The target is mouse large ribosomal subunit protein eL20.

Target sequence: MKASGTLREYKVVGRCLPTPKCHTPPLYRMRIFAPNHVVAKSRFWYFVSQLKKMKKSSGEIVYCGQVFEKSPLRVKNFGIWLRYDSRSGTHNMYREYRDLTTAGAVTQCYRDMGARHRARAHSIQIMKVEEIAAGKCRRPAVKQFHDSKIKFPLPHRVLRRQHKPRFTTKRPNTFF

Starting minibinder sequence: SELERRYIMVEARIDALEIRLDALYEELYLLQKKYRGNPAIKAEIKRVKKEIEAVEEEIEELEEEAEEIEEEHHH

Co-folded model of the target and the binder:
């Protein structure tokens, strides 16, 4: 995928084909930034095949539609969390960009990564894009992800405790 | 643990909306497969798309609230 053109934001939803054993397989939904819907669908399968045992040949696209910016005339600050694969390893990065649209900010990010790290678009995975309030732009909350996996937020603590704490009211320990 | 209780409630609401969102996307898919220019089906597709947008917006607002709660726990 080449990031030299204008990217668009797509919502892509897909699943495994229904089988006699499972008539309603789970749906997977992703935000994809791509120049058109054909590339968006291709990127969807690329990401899903890495995370799940689901392939284009054994699945179907349920929905693919463009998402339009709600306020395209207002300049916003965007925080972008990304994963970038290089020959030396996998890197998690956080970058901030000013732009009118989410897709524009992501386009800037791809160009910036190409210029600074010689990163090609296919080696960059956008994990999260979020509008950042002006006051918060000067203090990036996380400089590097703790987990090499894609997740930033602390996990649900009530019923899904893992082997290590991810969210805890006890961590602040609290009582200040 | 008022913050913990709020977080649990927010995440539970998000989970419920995600289930609703899955159902809406499935409905949209079936409608699009049936669509052959029928204006009634086209109108129903538009209704479902609007409901999807509303549900996604509510999820986004709740995710922002969850992030706020997480930030309060890191102080």
């Amino acid at each position: 995928m080449k990031a030299s053109g204008t990217l668009r934001e797509y919502k892509v939803v897909g699943r495994c084909l229904p089988t006699p054993k499972c008539h309603t397989p789970p749906l997977y939904r992703m935000r994809i930034f791509a120049p058109n819907h054909v590339v968006a669908k291709s990127r969807f399968w690329y990401f899903v095949s890495q995370l799940k045992k689901m392939k284009k040949s054994s699945g179907e696209i349920v929905y693919c539609g463009q998402v339009f910016e709600k306020s395209p005339l207002r300049v916003k600050n965007f925080g972008i969390w990304l994963r970038y694969d290089s020959r030396s390893g996998t890197h998690n990065m956080y970058r901030e960009y000013r732009d009118l649209t989410t897709a524009g900010a992501v386009t800037q990010c791809y160009r910036d990564m190409g210029a600074r790290h010689r990163a090609r678009a296919h080696s960059i995975q956008i994990m999260k894009v979020e509008e950042i309030a002006a006051g918060k732009c000067r203090r990036p909350a996380v400089k590097q992800f703790h987990d090499s996996k894609i997740k930033f937020p602390l996990p649900h603590r009530v019923l899904r405790r893992q082997h290590k704490p991810r969210f805890t009211t006890k961590r602040p320990n609290t009582f200040f | 643990s008022e913050l913990e209780r709020r977080y649990i409630m927010v995440e539970a609401r998000i989970d419920a909306l995600e289930i609703r969102l899955d159902a809406l996307y499935e409905e949209l898919y079936l409608l699009q497969k049936k669509y052959r220019g029928n204006p009634a089906i086209k109108a129903e597709i538009k209704r479902v798309k609007k409901e999807i947008e509303a549900v996604e917006e509510e999820i986004e607002e709740l995710e922002e609230e969850a992030e706020e709660i997480e930030e309060e726990h890191h102080h």

All structures and binding effects here are computed rather than measured, so they may be mistaken.

## Round 1

What happens when the binder takes three edits together: Ser1 to Gly, Ile19 to Asp and Lys49 to Leu?

Result: The set is predicted to be tolerated, with no gain, so the starting design remains the current lead. That design has no reliable placement on the target. In the variant, Asp19 in the first helix forms a salt bridge with target Arg160 and touches Leu159, Leu49 in the second helix grazes target Tyr63, and Gly1 makes no lasting contact.

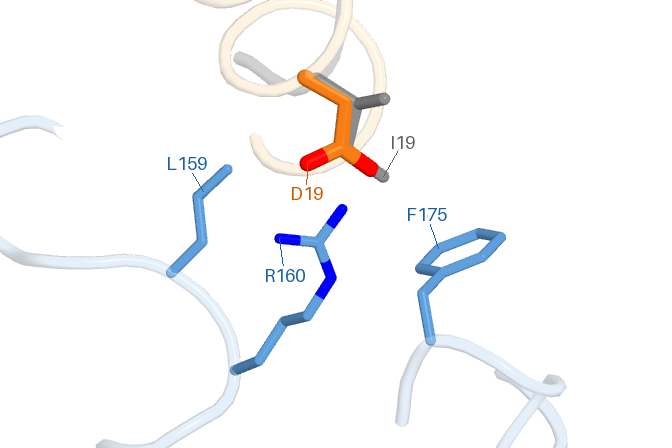
Ile19 to Asp is shown near target Leu159 and Arg160, with the old side chain gray, the new one orange and target residues blue. These views use one predicted model apiece and draw its polar contacts as dashes; the text counts only contacts that most of the models share.

## Round 2

Does a large aromatic side chain in the second helix help, as in Glu57 to Trp?

Result: This is a poorer predicted binder. Neither version settles convincingly on the target, so contacts cannot say whether the added bulk or the lost charge is responsible.

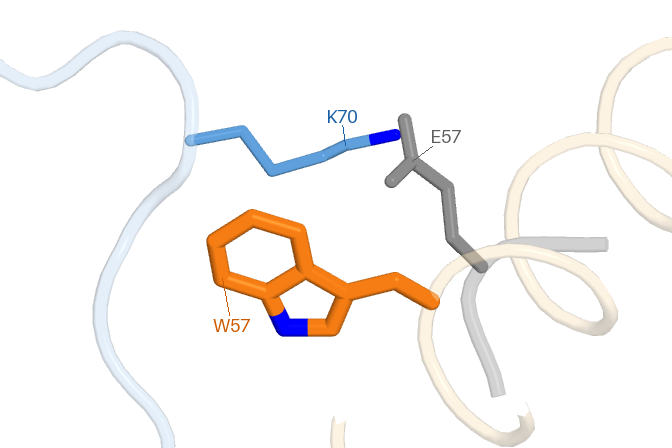
Glu57 to Trp is shown with target Lys70.

## Round 3

What about Glu11 to Met, which puts a flexible hydrophobic chain in the first helix?

Result: The edit is predicted to be damaging. The binder's placement stays uncertain, leaving no contacts to explain the decline.

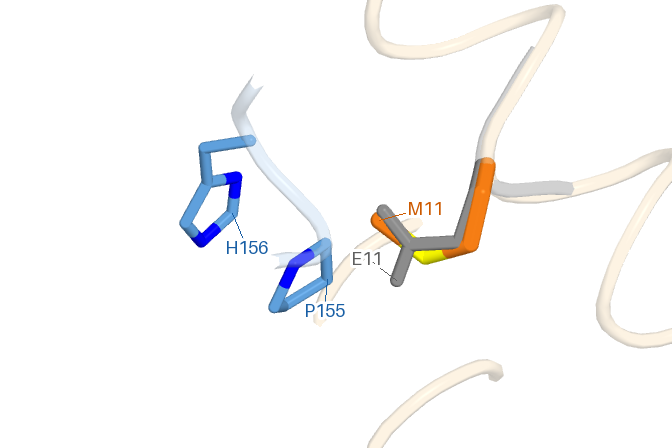
Glu11 to Met appears beside target Pro155 and His156.

## Round 4

Does length matter when Glu26 to Asp shortens an acid in the first helix?

Result: The modelled interface deteriorates. Asp keeps the charge but has less reach and is less suited to a helix. Either could matter, though there is no dependable structure to judge from.

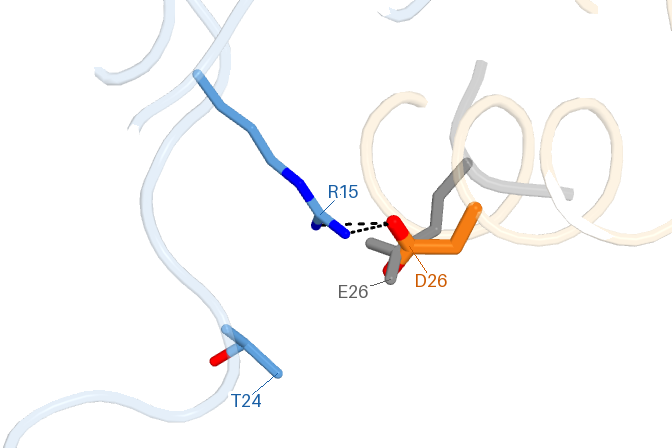
Glu26 to Asp is drawn with target Arg15 and Thr24.

## Round 5

How does the first helix respond to Tyr29 to Leu?

Result: The swap is predicted to destabilize the complex. Leu is hydrophobic but lacks the ring and hydroxyl, so one of those may be useful here. Neither design is placed firmly enough to show which.

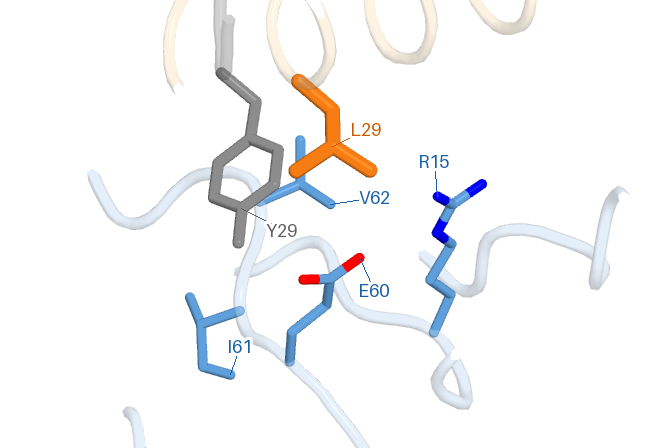
Tyr29 to Leu is shown among target Arg15, Glu60, Ile61 and Val62.

## Round 6

What follows from replacing three binder acids, with Asp22 to Tyr, Glu26 to Gly and Glu70 to Leu?

Result: The combination is predicted to be damaging, and no clear binding arrangement emerges. Gly may loosen the first helix, and losing negative charge may suit this basic target poorly, but the effects cannot be separated.

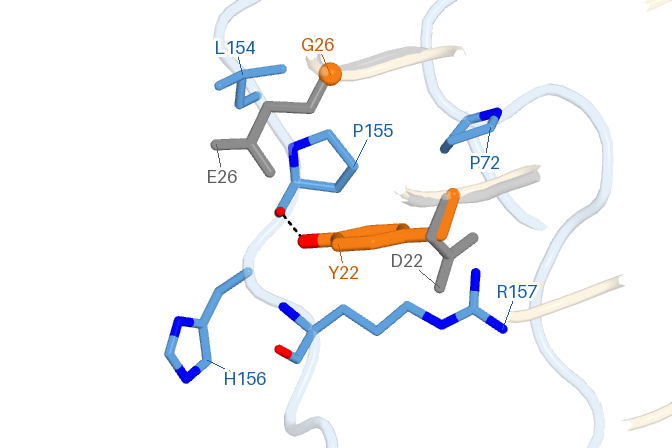
Asp22 to Tyr and Glu26 to Gly appear with target Pro72 and Leu154 through Arg157.

## Round 7

Does a short, neutral polar side chain make a difference in Glu11 to Asn?

Result: Predicted binding is about the same, and the starting design stays the current lead. Placement remains unresolved. Since Asn also removes the charge, the decline with Met probably involves more than charge loss.

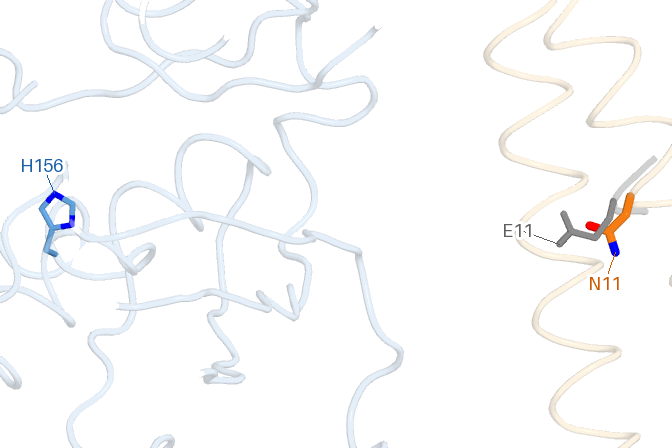
Glu11 to Asn is drawn beside target His156.

## Round 8

What if Glu11 to Gln and Leu30 to Ala in the first helix join Glu64 to Arg in the second?

Result: This is a far better predicted binder, and it becomes the current lead with all three edits. None of the new side chains holds a steady contact with the target, so direct contacts do not explain the gain. The effect may be indirect, and no single edit can claim it.

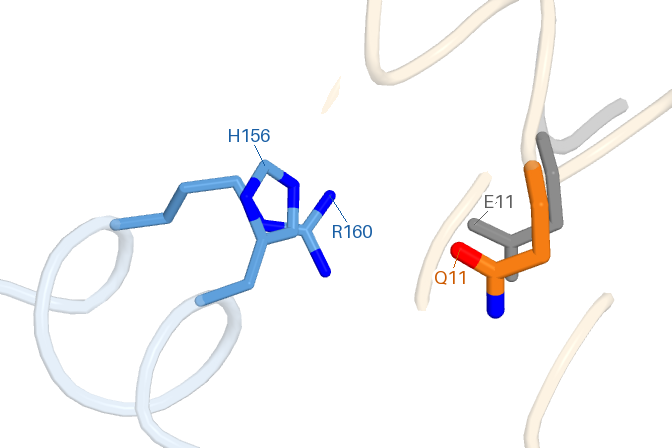
Glu11 to Gln is shown with target His156 and Arg160.

## Round 9

Can an amide stand in for a first-helix ring, as in Tyr25 to Gln?

Result: The edit is predicted to destabilize the complex severely. In the current lead, Tyr25 rests against target Val13, Arg29 and Tyr63, all on strands. With Gln, the binder loses its defined placement, suggesting that this patch needs a broad, largely nonpolar side chain to cover it.

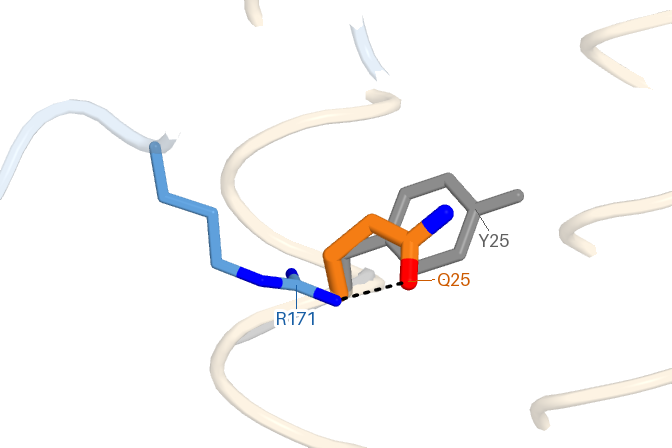
Tyr25 to Gln is shown with target Arg171, the old binder overlaid on the new placement.

## Round 10

What does Lys49 to Phe do in the second helix?

Result: It is predicted to be tolerated, but is not carried forward. Lys49 only brushes target Tyr63, whereas Phe lies against it. The binder also shifts, bringing its Glu4 against target Phe167 and giving its Gln11 and Ile14 backbone hydrogen bonds to target Arg160. Added contacts need not improve the prediction.

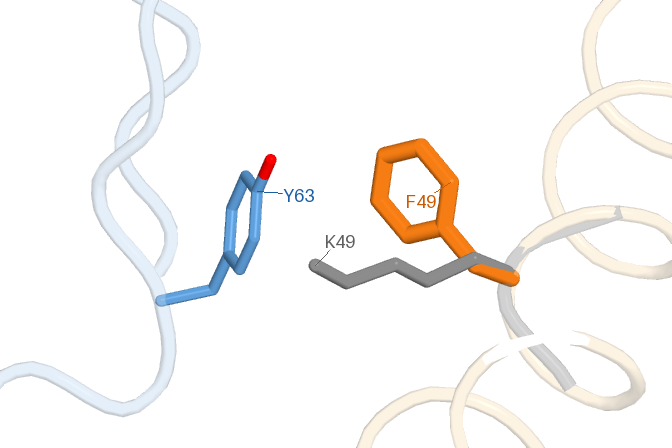
Lys49 to Phe appears next to target Tyr63.

## Round 11

How does the binder fare with Glu26 to Ile, Glu57 to Asp and Glu67 to His?

Result: The modelled interface deteriorates. Ile26 touches target Arg15 and Leu27 but gives up the salt bridge to Arg15. Asp57 keeps the bridge to target Lys70, while His67 loses the one to target Lys128. The binder moves, gaining contacts with target Lys149 and Lys151. The lost charge pairs may contribute, but no edit is isolated.

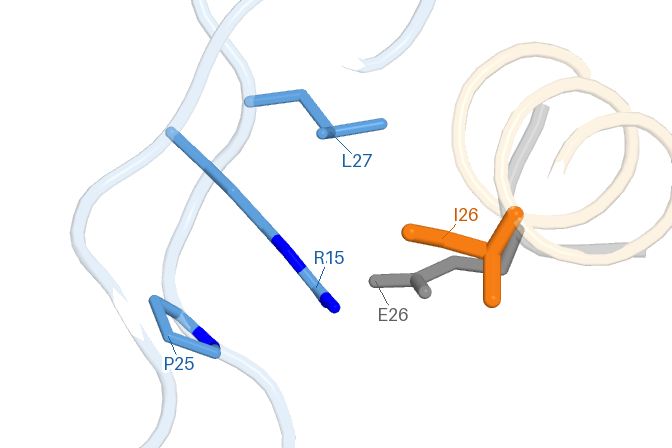
Glu26 to Ile is drawn with target Arg15, Pro25 and Leu27.

## Round 12

What happens when Glu67 to Asp shortens an acid late in the second helix?

Result: Predicted binding holds level, and the current lead stands. Asp retains the salt bridge to target Lys128 and, as the binder shifts, adds bridges to target Arg160 and Arg171. Both acids sit near the like charge of target Glu130. The contacts do not explain why the extra pairing brings no benefit.

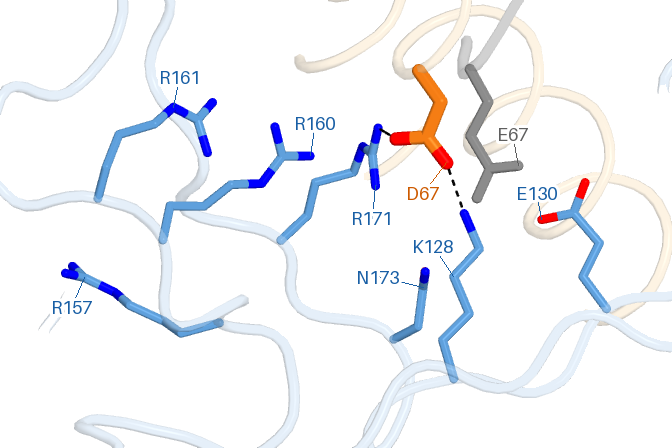
Glu67 to Asp is shown amid target residues including Lys128, Glu130, Arg160 and Arg171.

## Round 13

Does the hydroxyl matter when Tyr25 to Phe leaves only the ring?

Result: Its removal is predicted to be tolerated, though the current lead keeps Tyr. Phe still covers target Val13, Arg29 and Tyr63, and also reaches Lys11 in a shifted arrangement. Set beside the Gln variant, this points to the ring as the important feature.

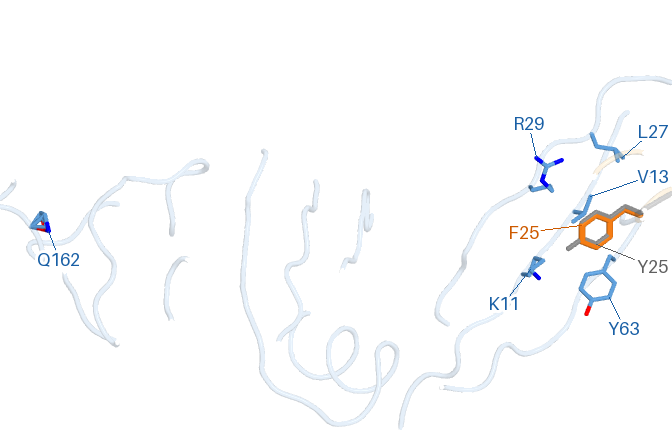
Tyr25 to Phe appears with target Lys11, Val13, Arg29 and Tyr63.

## Round 14

What is the effect of His74 to Tyr, near the binder's C-terminus?

Result: The edit is predicted to be neutral and is not kept. His74 skims target Lys151, whereas Tyr leans on target Arg161 and hydrogen bonds to it. The repositioned binder also meets target Thr169 and Lys170, without a net gain.

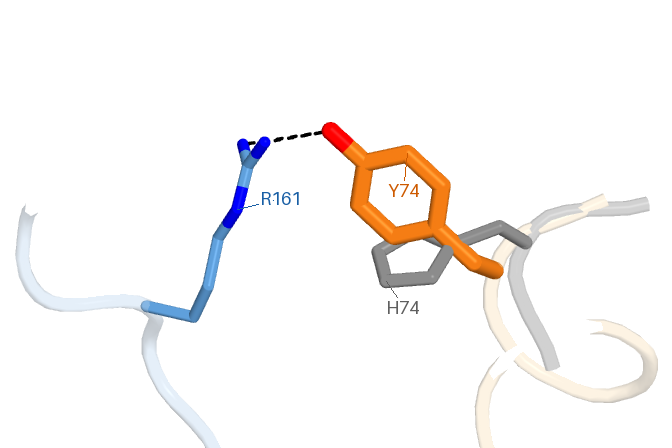
His74 to Tyr is drawn beside target Arg161.

## Round 15

How does a small polar side chain serve the second helix in Glu56 to Ser?

Result: The variant is a far poorer predicted binder. Glu56 lies along target Lys11 and forms a salt bridge with it. Ser has neither the reach nor the charge, and the binder can no longer be placed reliably, so this pairing probably acts as an anchor.

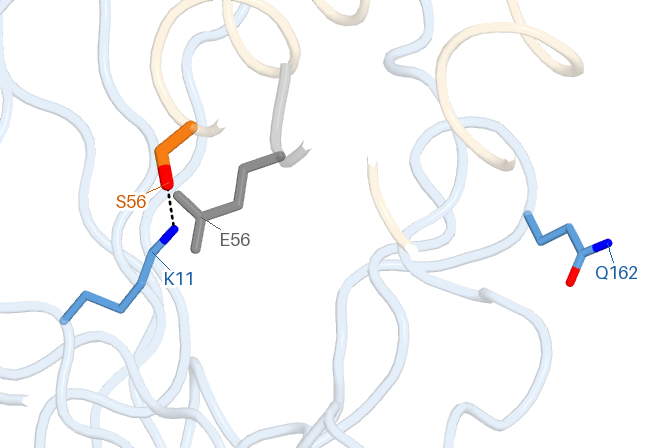
Glu56 to Ser is shown with target Lys11 and Gln162.

## Round 16

What comes of trading charge for a hydrophobic side chain with Glu26 to Leu alone?

Result: The modelled interface improves slightly, making this the current lead. The binder shifts, and Leu26 keeps the contact with target Leu27 while dropping the salt bridge to target Arg15. Leu may suit that nonpolar neighbor, and it favors a helix more than Asp, Gly or Ile do, although the last two were only tried alongside other edits.

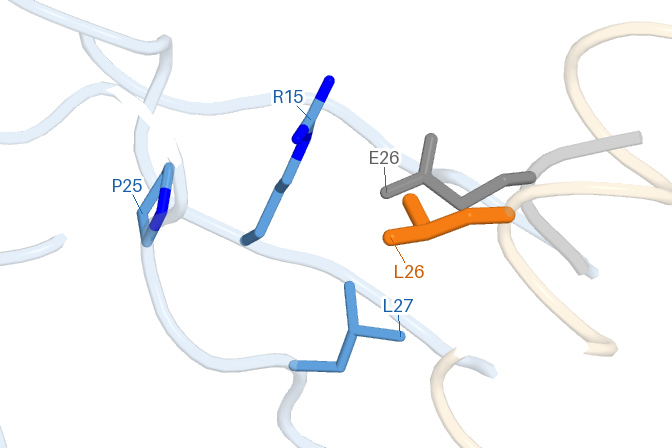
Glu26 to Leu appears with target Arg15, Pro25 and Leu27.

## Round 17

Do edits toward the binder's ends matter: Glu4 to Val, Glu67 to Tyr and His75 to Thr?

Result: Together they are predicted to be tolerated, leaving the current lead unchanged. Val4 preserves contact with target Phe167, Tyr67 exchanges the bridge to target Lys128 for contact with Pro140, and Thr75 just reaches target Arg171. As the binder moves, its Tyr7 engages target Arg161 and Arg166, while its Glu56 stops lying against target Lys11. Gains and losses may cancel.

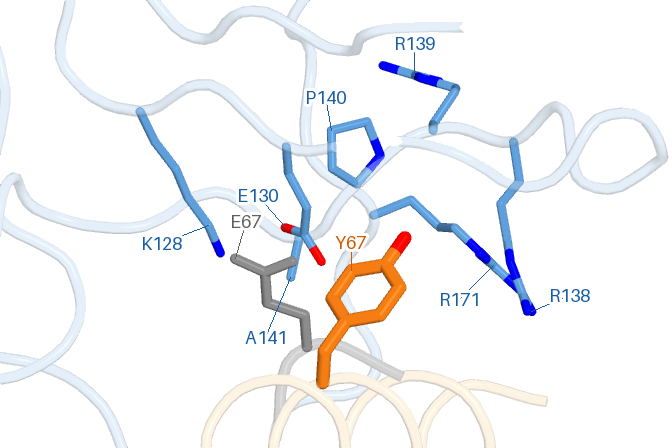
Glu67 to Tyr is drawn with target residues including Lys128, Glu130 and Pro140.

## Round 18

What does a positive charge in the first helix do in Ile19 to Arg?

Result: The edit is predicted to be advantageous and joins the current lead. Neither Ile nor Arg makes a lasting contact with the target, so contacts at this position offer no explanation. The binder does shift, and a charged side chain here may indirectly favor the new orientation.

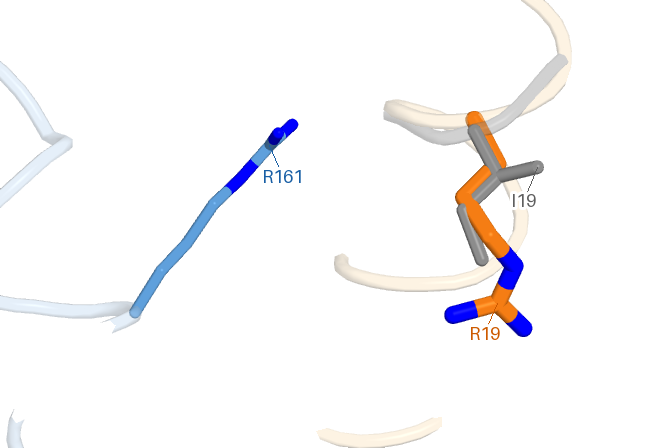
Ile19 to Arg is shown with target Arg161.

## The final design

The best design overall carries Glu11 to Gln, Ile19 to Arg, Glu26 to Leu, Leu30 to Ala and Glu64 to Arg. It is a far better predicted binder than the start, though confidence in its modelled interface is only moderate.

Final sequence: SELERRYIMVQARIDALERRLDALYLELYALQKKYRGNPAIKAEIKRVKKEIEAVEEEIEELEREAEEIEEEHHH

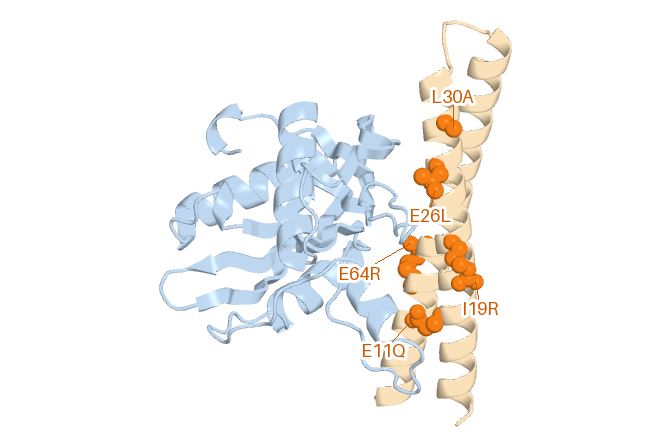
The whole final complex shows the target in pale blue and the binder in pale orange, with side chains that differ from the start as orange spheres.

## What this target wants from a binder

The predictions favor a first helix that lays aromatic and hydrophobic side chains across the target's strands. Binder position 25 calls for a ring, Tyr or Phe, over target Val13, Arg29 and Tyr63. Around it, binder Leu21 meets target Arg29, Leu26 meets target Leu27 and Val62, and Leu28 meets target Tyr63. Binder Tyr29 rests on target Val62 and Glu60 and hydrogen bonds to the latter.

They also favor acids facing the target's basic residues, most clearly binder Glu56 against target Lys11. In the final model, binder Asp22, Glu57, Glu63 and Glu67 pair with target Arg29, Lys70, Arg160 and Lys128 respectively, though position 67 accepts other side chains. Binder Gln11 hydrogen bonds to target Arg160, and binder Glu18 lies against target Arg157.

The predictions argue against removing the rings at binder positions 25 and 29, replacing Glu56 with a small neutral residue, or putting Trp at 57 or Asp at 26. Extra contacts from the binder's ends bring little expected benefit, while positions with no steady target contact, such as 19, can still improve predicted binding.